# Fitting a nanobody to a Pseudomonas phage-associated protein

The surface covered here is a patchwork of helices and loops, with charged and polar side chains set among hydrophobic ones. It belongs to an ECs1072 family phage-associated protein from Pseudomonas, and the binder is a nanobody. All structures and binding effects below are computed, and none has been checked by experiment.

Target sequence: MDVRRFRGSFWLPHEKASEAGQMNDIRERYWNFFNTINSQVEAVRGGPGMDLADINKIKNRSYQIYRMEIYLRDYRAKHAHPWESLTGVRAAHHRILAKFHWPIPAIEMLTVEQIFFALHDDIANHPIGPAAEQALANYGFPDMPTGDSLQGFLEKEWLPEIAARLLPKAHL

Starting nanobody: QVQLQESGGGLVQAGGSLRLSCAASGNTFSRFDMGWYRQAPGKEREFVAAILNTGRTYYADSVKGRFTISRDNAKNTVYLQMNSLKPEDTAVYYCASNADQYWGQGTQVTVSS

Computed backbone of the complex, before any changes:
Amino acid sequence: MDVRRFRGSFWLPHEKASEAGQMNDIRERYWNFFNTINSQVEAVRGGPGMDLADINKIKNRSYQIYRMEIYLRDYRAKHAHPWESLTGVRAAHHRILAKFHWPIPAIEMLTVEQIFFALHDDIANHPIGPAAEQALANYGFPDMPTGDSLQGFLEKEWLPEIAARLLPKAHL
Amino acid sequence: QVQLQESGGGLVQAGGSLRLSCAASGNTFSRFDMGWYRQAPGKEREFVAAILNTGRTYYADSVKGRFTISRDNAKNTVYLQMNSLKPEDTAVYYCASNADQYWGQGTQVTVSS
């Protein structure tokens, strides 16, 4: 009996409110995921005397990592198999192998910076979904005109365990 | 768009205190990083202080220990408490947001000896 979907006072059109509540929860999980990435990048790259332009570079790096992890989650959904789950960096290595056909030992020696560079267009062009986009809408991604990026990419900036704990599961 | 409105400038004697305010518009103010810059006559605009959405703060070396940036998310307002003012702090102070890179119209702070 669908009219019995009530909240508090017996009756509400809960189906619409329940869907809106689920979307808000998912958006907040994406925001929490982004904000945790940003806190890690800030911990590694932040320092005394940073101005708003420096802070924007940190936000842009955090957005880059945010997109990479969503890309890799969706890549695993399509390419993982019972014998190989493509956890962590293995998804990125497998994509690089499939794209460039480099020897596996060479791929395994890539730095984080080189991995992000090799997949630059893959993460830029990947649709991340409305919840992931809307979670960051007030930051102006990707329409923010700053364009500035941090020089270099330190290994500790990207911690795949953040995504393992906080990134929402793929729901297509 | 974020709209910024500064207030609280004025004339103050050296050693005195002043509090600047910046009212920001927008429905998710708590997610913005906010900051203050200043420009003295004949000088380039320089960074003063920033407060991130997380509450973490950053200061220029010239103001550390004397200035405090804070925010009140319920009022969509960022503050700059300026203590132990020096004549060298004389400038037009601008509020900024990293979301839109907008500058307010500025508020004059003049510190007399």

Numbering runs sequentially along each chain, without an antibody numbering scheme. Each round is compared with the parent sequence, the best design up to that point.

## Round 1: N53D

Q: What happens when binder N53, in CDR2, becomes aspartate?

A: The replacement is predicted to be very harmful. N53 hydrogen-bonds to target N35 and Y139, while the variant has no reliable pose. Aspartate adds a charge and cannot donate hydrogen bonds, either of which may be the problem. N53 stays.

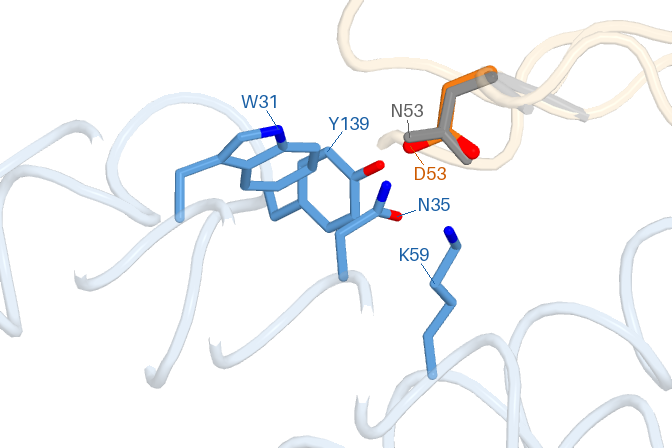
N53D laid onto the parent's pose near target W31, N35, K59 and Y139, with the old side chain gray, the new one orange and target residues blue. Throughout, dashed lines are the polar contacts of just the one model drawn; the text goes by what most predictions agree on, which may be fewer bonds.

## Round 2: G35A and T54S

Q: How do G35A in CDR1 and T54S in CDR2 fare?

A: The modelled interaction gets weaker. Binder G35 only grazes target L52, as T54 does target S39. Such light contacts do not explain why the variant's pose becomes uncertain. Neither replacement is kept.

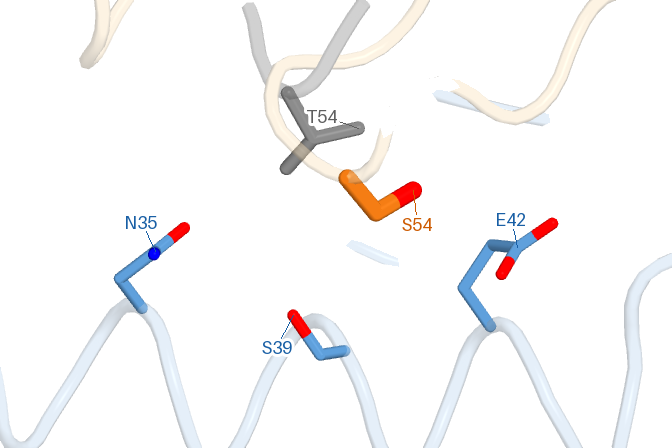
T54S with target N35, S39 and E42.

## Round 3: N98D

Q: What does aspartate do at CDR3 position 98?

A: It is predicted to destabilize the complex severely. Binder N98 rests against target N56 and hydrogen-bonds to it, whereas the variant finds no dependable placement. A neutral amide seems to suit this spot better, and N98 remains.

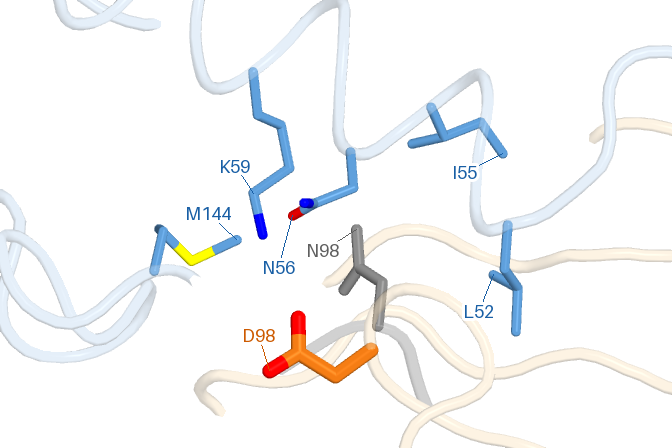
N98D with target L52, I55, N56, K59 and M144.

## Round 4: T28I and R31I

Q: What follows from two isoleucines in CDR1?

A: The pair is predicted to weaken binding greatly. Binder T28 hydrogen-bonds to target N138, while R31 forms a salt bridge with target E28 and lies against W31 and Y139. Isoleucine cannot make those polar links, but without a trustworthy pose or separate tests, neither replacement can be blamed. Both are dropped.

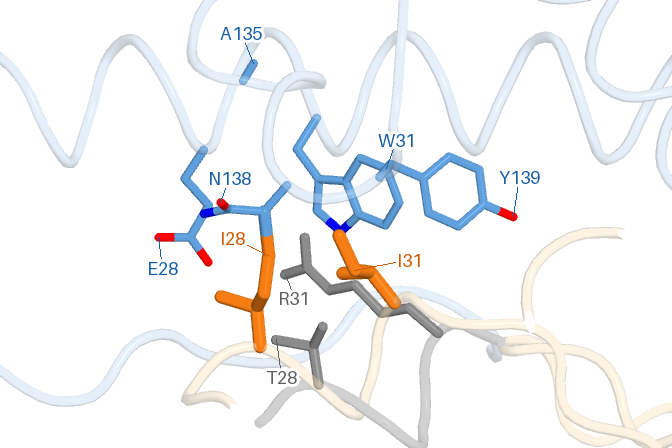
T28I and R31I with target E28, W31, A135, N138 and Y139.

## Round 5: Y59I and D100L

Q: How does Y59I in CDR2 combine with D100L in CDR3?

A: Together they are predicted to be helpful. Binder D100 has no stable contact, but L100 settles against target L52 and A53, a natural match for leucine. Position 59 loses its faint touch on target G49, and the backbone of binder A99 gains a hydrogen bond to target N56. The leucine is a plausible cause, though not isolated. Both enter the parent sequence.

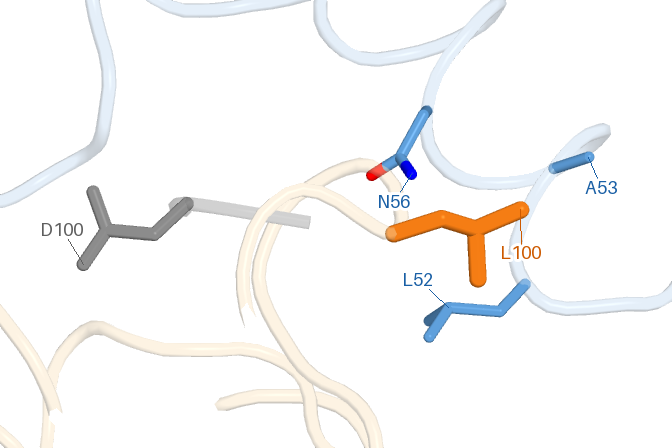
D100L with target L52, A53 and N56, the old binder laid onto the new pose.

## Round 6: T28Y

Q: What does tyrosine do at CDR1 position 28?

A: The modelled interaction gets stronger. In this parent, binder T28 hardly reaches target N138, while the larger Y28 lies against both N138 and Y139. The added surface apparently outweighs the loss of binder R31's hydrogen bonds to target A135 and Y139. Y28 is carried forward.

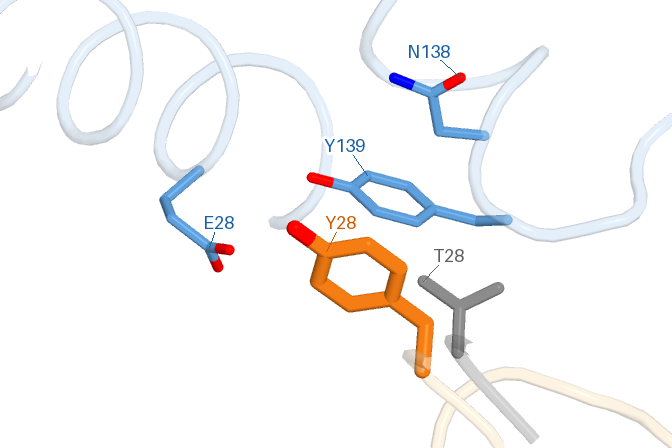
T28Y with target E28, N138 and Y139.

## Round 7: Y58F and L100T

Q: What comes of Y58F in CDR2 with L100T in CDR3?

A: This combination is predicted to be very harmful. Binder Y58 hydrogen-bonds to target E42 and covers G47, M50 and I55, while L100 leans on target L52. Phenylalanine lacks the hydroxyl and threonine offers less hydrophobic surface, so either could explain why no convincing pose emerges. The parent stands.

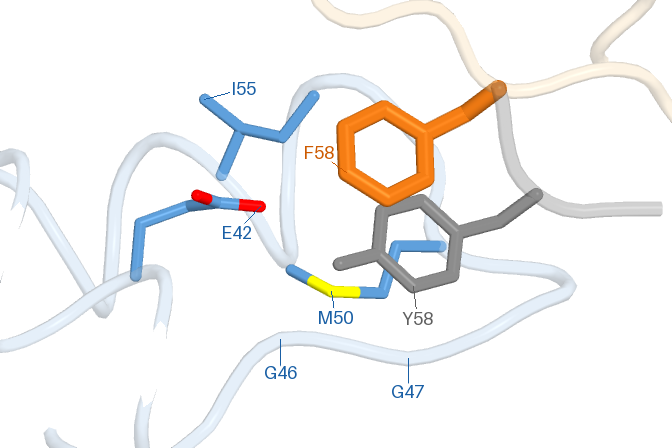
Y58F with target E42, G46, G47, M50 and I55.

## Round 8: L52N

Q: What if binder L52, in CDR2, becomes asparagine?

A: L52N is predicted to stabilize the complex. Leucine sits against target E42 and I55, whereas asparagine hydrogen-bonds to E42, probably a better way to meet a carboxylate. Hydrogen bonds also appear from binder D33 to target Y139, binder Y37 to target D51, and binder R31 to the target's A135 backbone. N52 is kept.

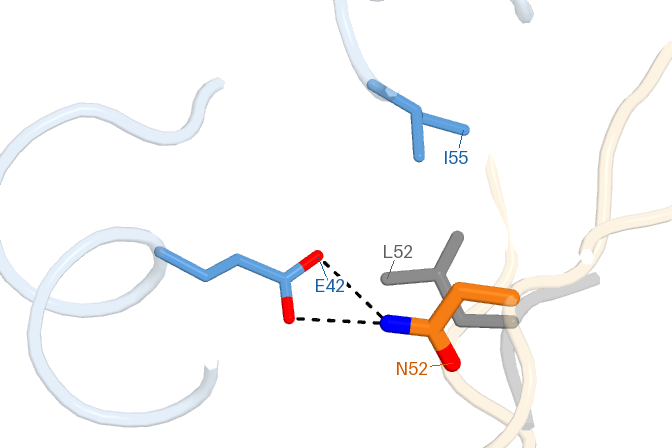
L52N with target E42 and I55.

## Round 9: G35S and Y58F

Q: How does Y58F fare alongside G35S in CDR1?

A: The modelled interaction gets much weaker. Binder S35 presses on target L52, which glycine only brushes. F58 still meets target M50 and I55, but loses E42, G47 and P48. The missing hydroxyl is a suspect, as is crowding at position 35, since rounds 2 and 7 also involve these positions. Both replacements are discarded.

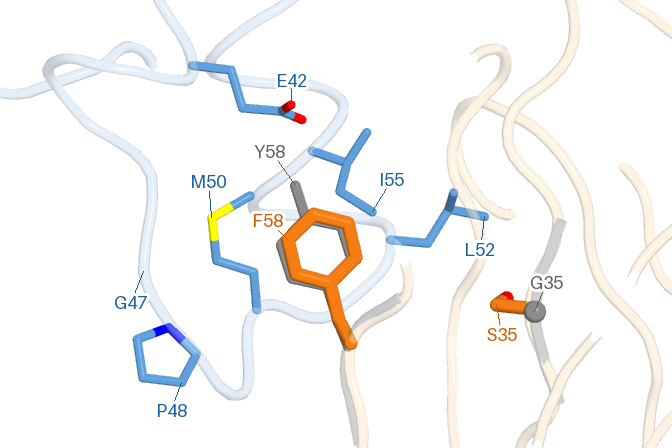
Y58F and G35S with target E42, G47, P48, M50, L52 and I55.

## Round 10: I59Y and Q101K

Q: What happens when CDR2 regains Y59 and CDR3 takes Q101K?

A: The pair is predicted to strengthen binding. Where I59 only skims the target, Y59 makes a backbone-to-backbone hydrogen bond with target P48. Binder K101 gives up glutamine's contact with target P145 and lightly touches G140 and D143, perhaps drawn by the aspartate's charge. Binder N98 also gains a hydrogen bond to the target's Y139 backbone. The credit cannot be divided, and both are retained.

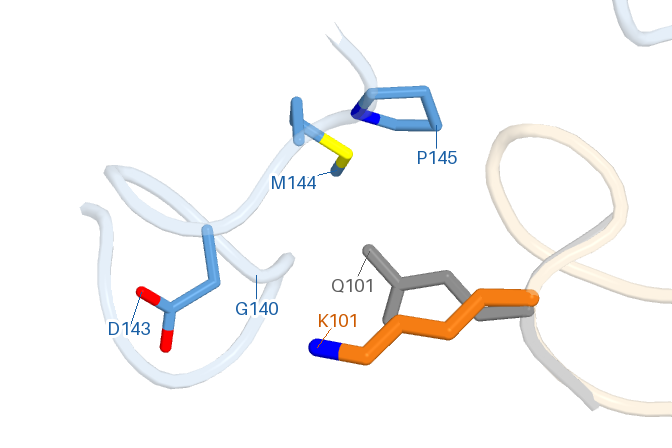
Q101K with target G140, D143, M144 and P145.

## Round 11: Y58P and N98P

Q: What do prolines do at binder positions 58 and 98?

A: They are predicted to destabilize the complex severely. The pose shifts, and P58 touches target D51 and I55 but loses tyrosine's bond to E42. P98 still contacts target Y139 without hydrogen-bonding to it. Lost donors and a constrained backbone could both contribute. Neither proline stays.

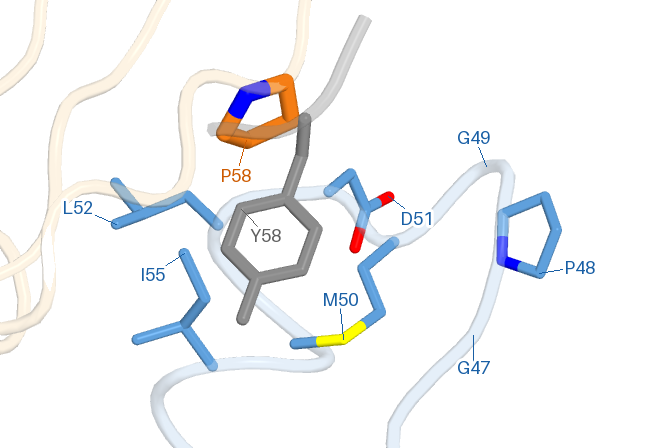
Y58P with target G47, P48, G49, M50, D51, L52 and I55.

## Round 12: M34P and A99Y

Q: What is the effect of M34P in CDR1 with A99Y in CDR3?

A: The modelled interaction gets far weaker. Compared with alanine, binder Y99 reaches widely, adding target K59, N60, F141 and P142, while P34 loses methionine's slight touch on target L52. Binder Y37 also loses its hydrogen bond to target D51. Proline may distort the strand, or tyrosine may be too bulky, so extra contact is no guarantee. The parent is unchanged.

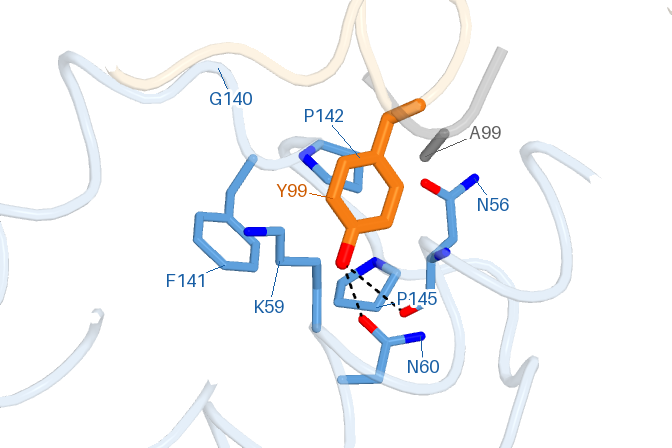
A99Y with target N56, K59, N60, G140, F141, P142 and P145.

## Round 13: N52L and N98D

Q: How does returning to binder L52 combine with N98D?

A: The combination is predicted to weaken binding sharply. Binder D98 forms a salt bridge with target K59 but gives up the hydrogen bond to the Y139 backbone, and position 52 loses its bond to target E42. Binder D33 also loses target Y139. This agrees with rounds 3 and 8, and both asparagines remain.

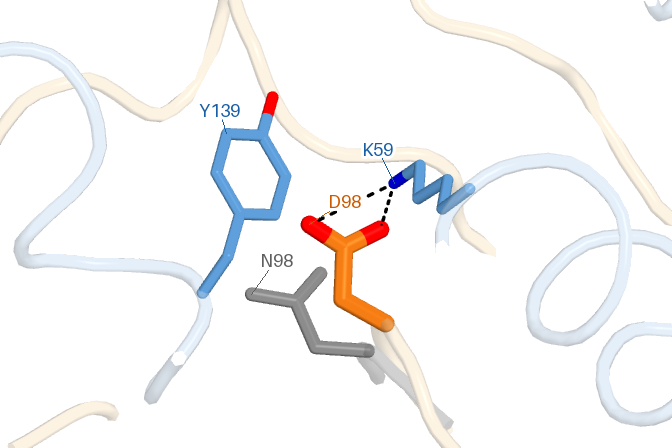
N98D with target K59 and Y139.

## Round 14: F32P

Q: What does proline do at CDR1 position 32?

A: It is predicted to be very harmful. Binder F32 scarcely touches target N138, and P32 has no lasting contact. Nearby, however, binder Y28 loses target N138 and binder R31 loses target E28 and W31, suggesting that position 32 helps shape the loop. F32 stays.

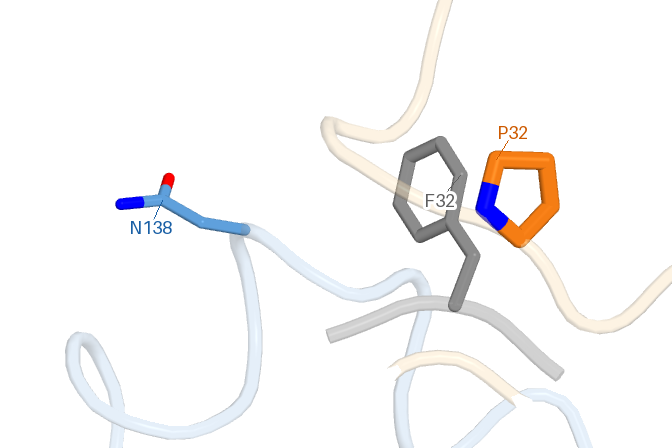
F32P with target N138.

## Round 15: R31I

Q: How does the CDR1 replacement R31I fare alone?

A: It is predicted to be harmless, with essentially no change. Arginine's links to target E28 and A135 disappear, but isoleucine nestles against W31, N138 and Y139, which may compensate. The salt bridge thus looks dispensable in this parent. With no gain, R31 remains.

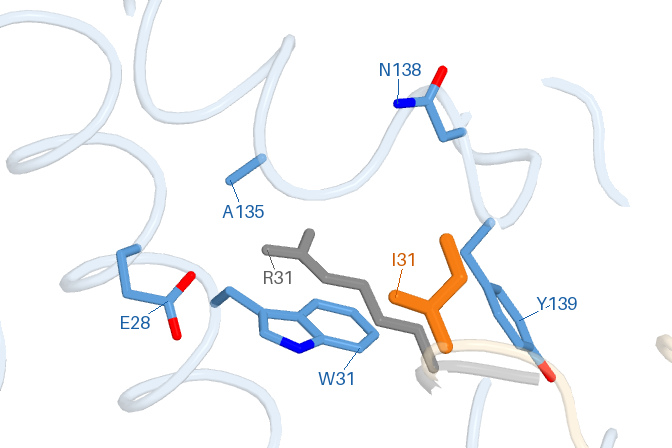
R31I with target E28, W31, A135, N138 and Y139.

## Round 16: D33Y and Y59F

Q: What results from D33Y in CDR1 with Y59F in CDR2?

A: The modelled interaction gets much weaker. Binder D33 forms a salt bridge with target K59, hydrogen-bonds to Y139 and touches I55, while the variant has no credible pose. Phenylalanine could in principle keep binder Y59's backbone bond to target P48, making D33Y the likelier, unproven cause. Neither is adopted.

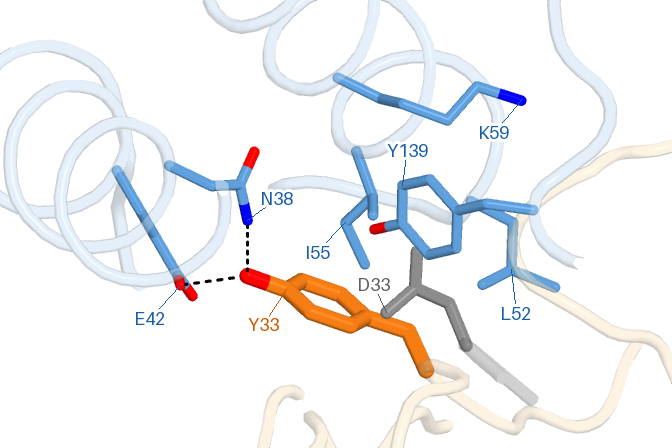
D33Y with target N38, E42, L52, I55, K59 and Y139.

## What this target wants

The best design comes from round 10 and differs from the start by T28Y, L52N, D100L and Q101K. It is predicted to bind far more strongly, with a confidently modelled interface.

Final nanobody: QVQLQESGGGLVQAGGSLRLSCAASGNYFSRFDMGWYRQAPGKEREFVAAINNTGRTYYADSVKGRFTISRDNAKNTVYLQMNSLKPEDTAVYYCASNALKYWGQGTQVTVSS

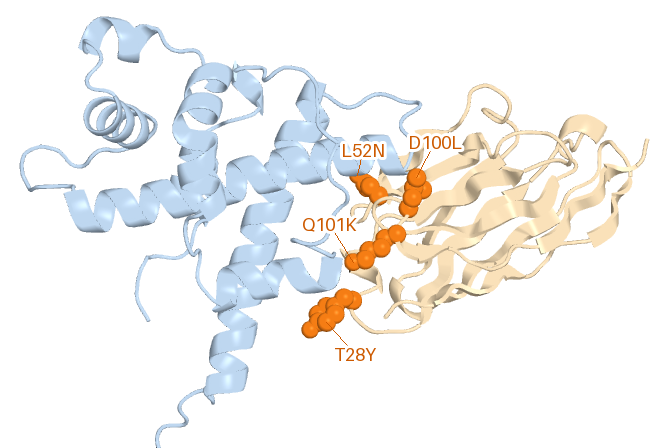
The whole final complex, target pale blue and binder pale orange, with side chains that differ from the start as orange spheres.

The predictions favor neutral hydrogen-bond donors facing target E42, supplied by binder N52 and Y58, and amides at binder positions 53 and 98. They favor tyrosine at binder position 28 beside target N138, while position 31 accepts arginine or isoleucine against target W31.

With less certainty, because these choices are never tested alone, they favor binder D33 opposite target K59, leucine at 100 against target L52, glycine at 35, and Y59 together with K101. Binder framework residues Y37 and F47 cover the target's M50 to L52 stretch and are never varied.

The predictions argue against aspartate at binder positions 53 and 98, and against proline at 32. Prolines at 34, 58 and 98, phenylalanine at 58, and tyrosine at 33 or 99 also warrant caution, although each appears only in an unfavorable pair.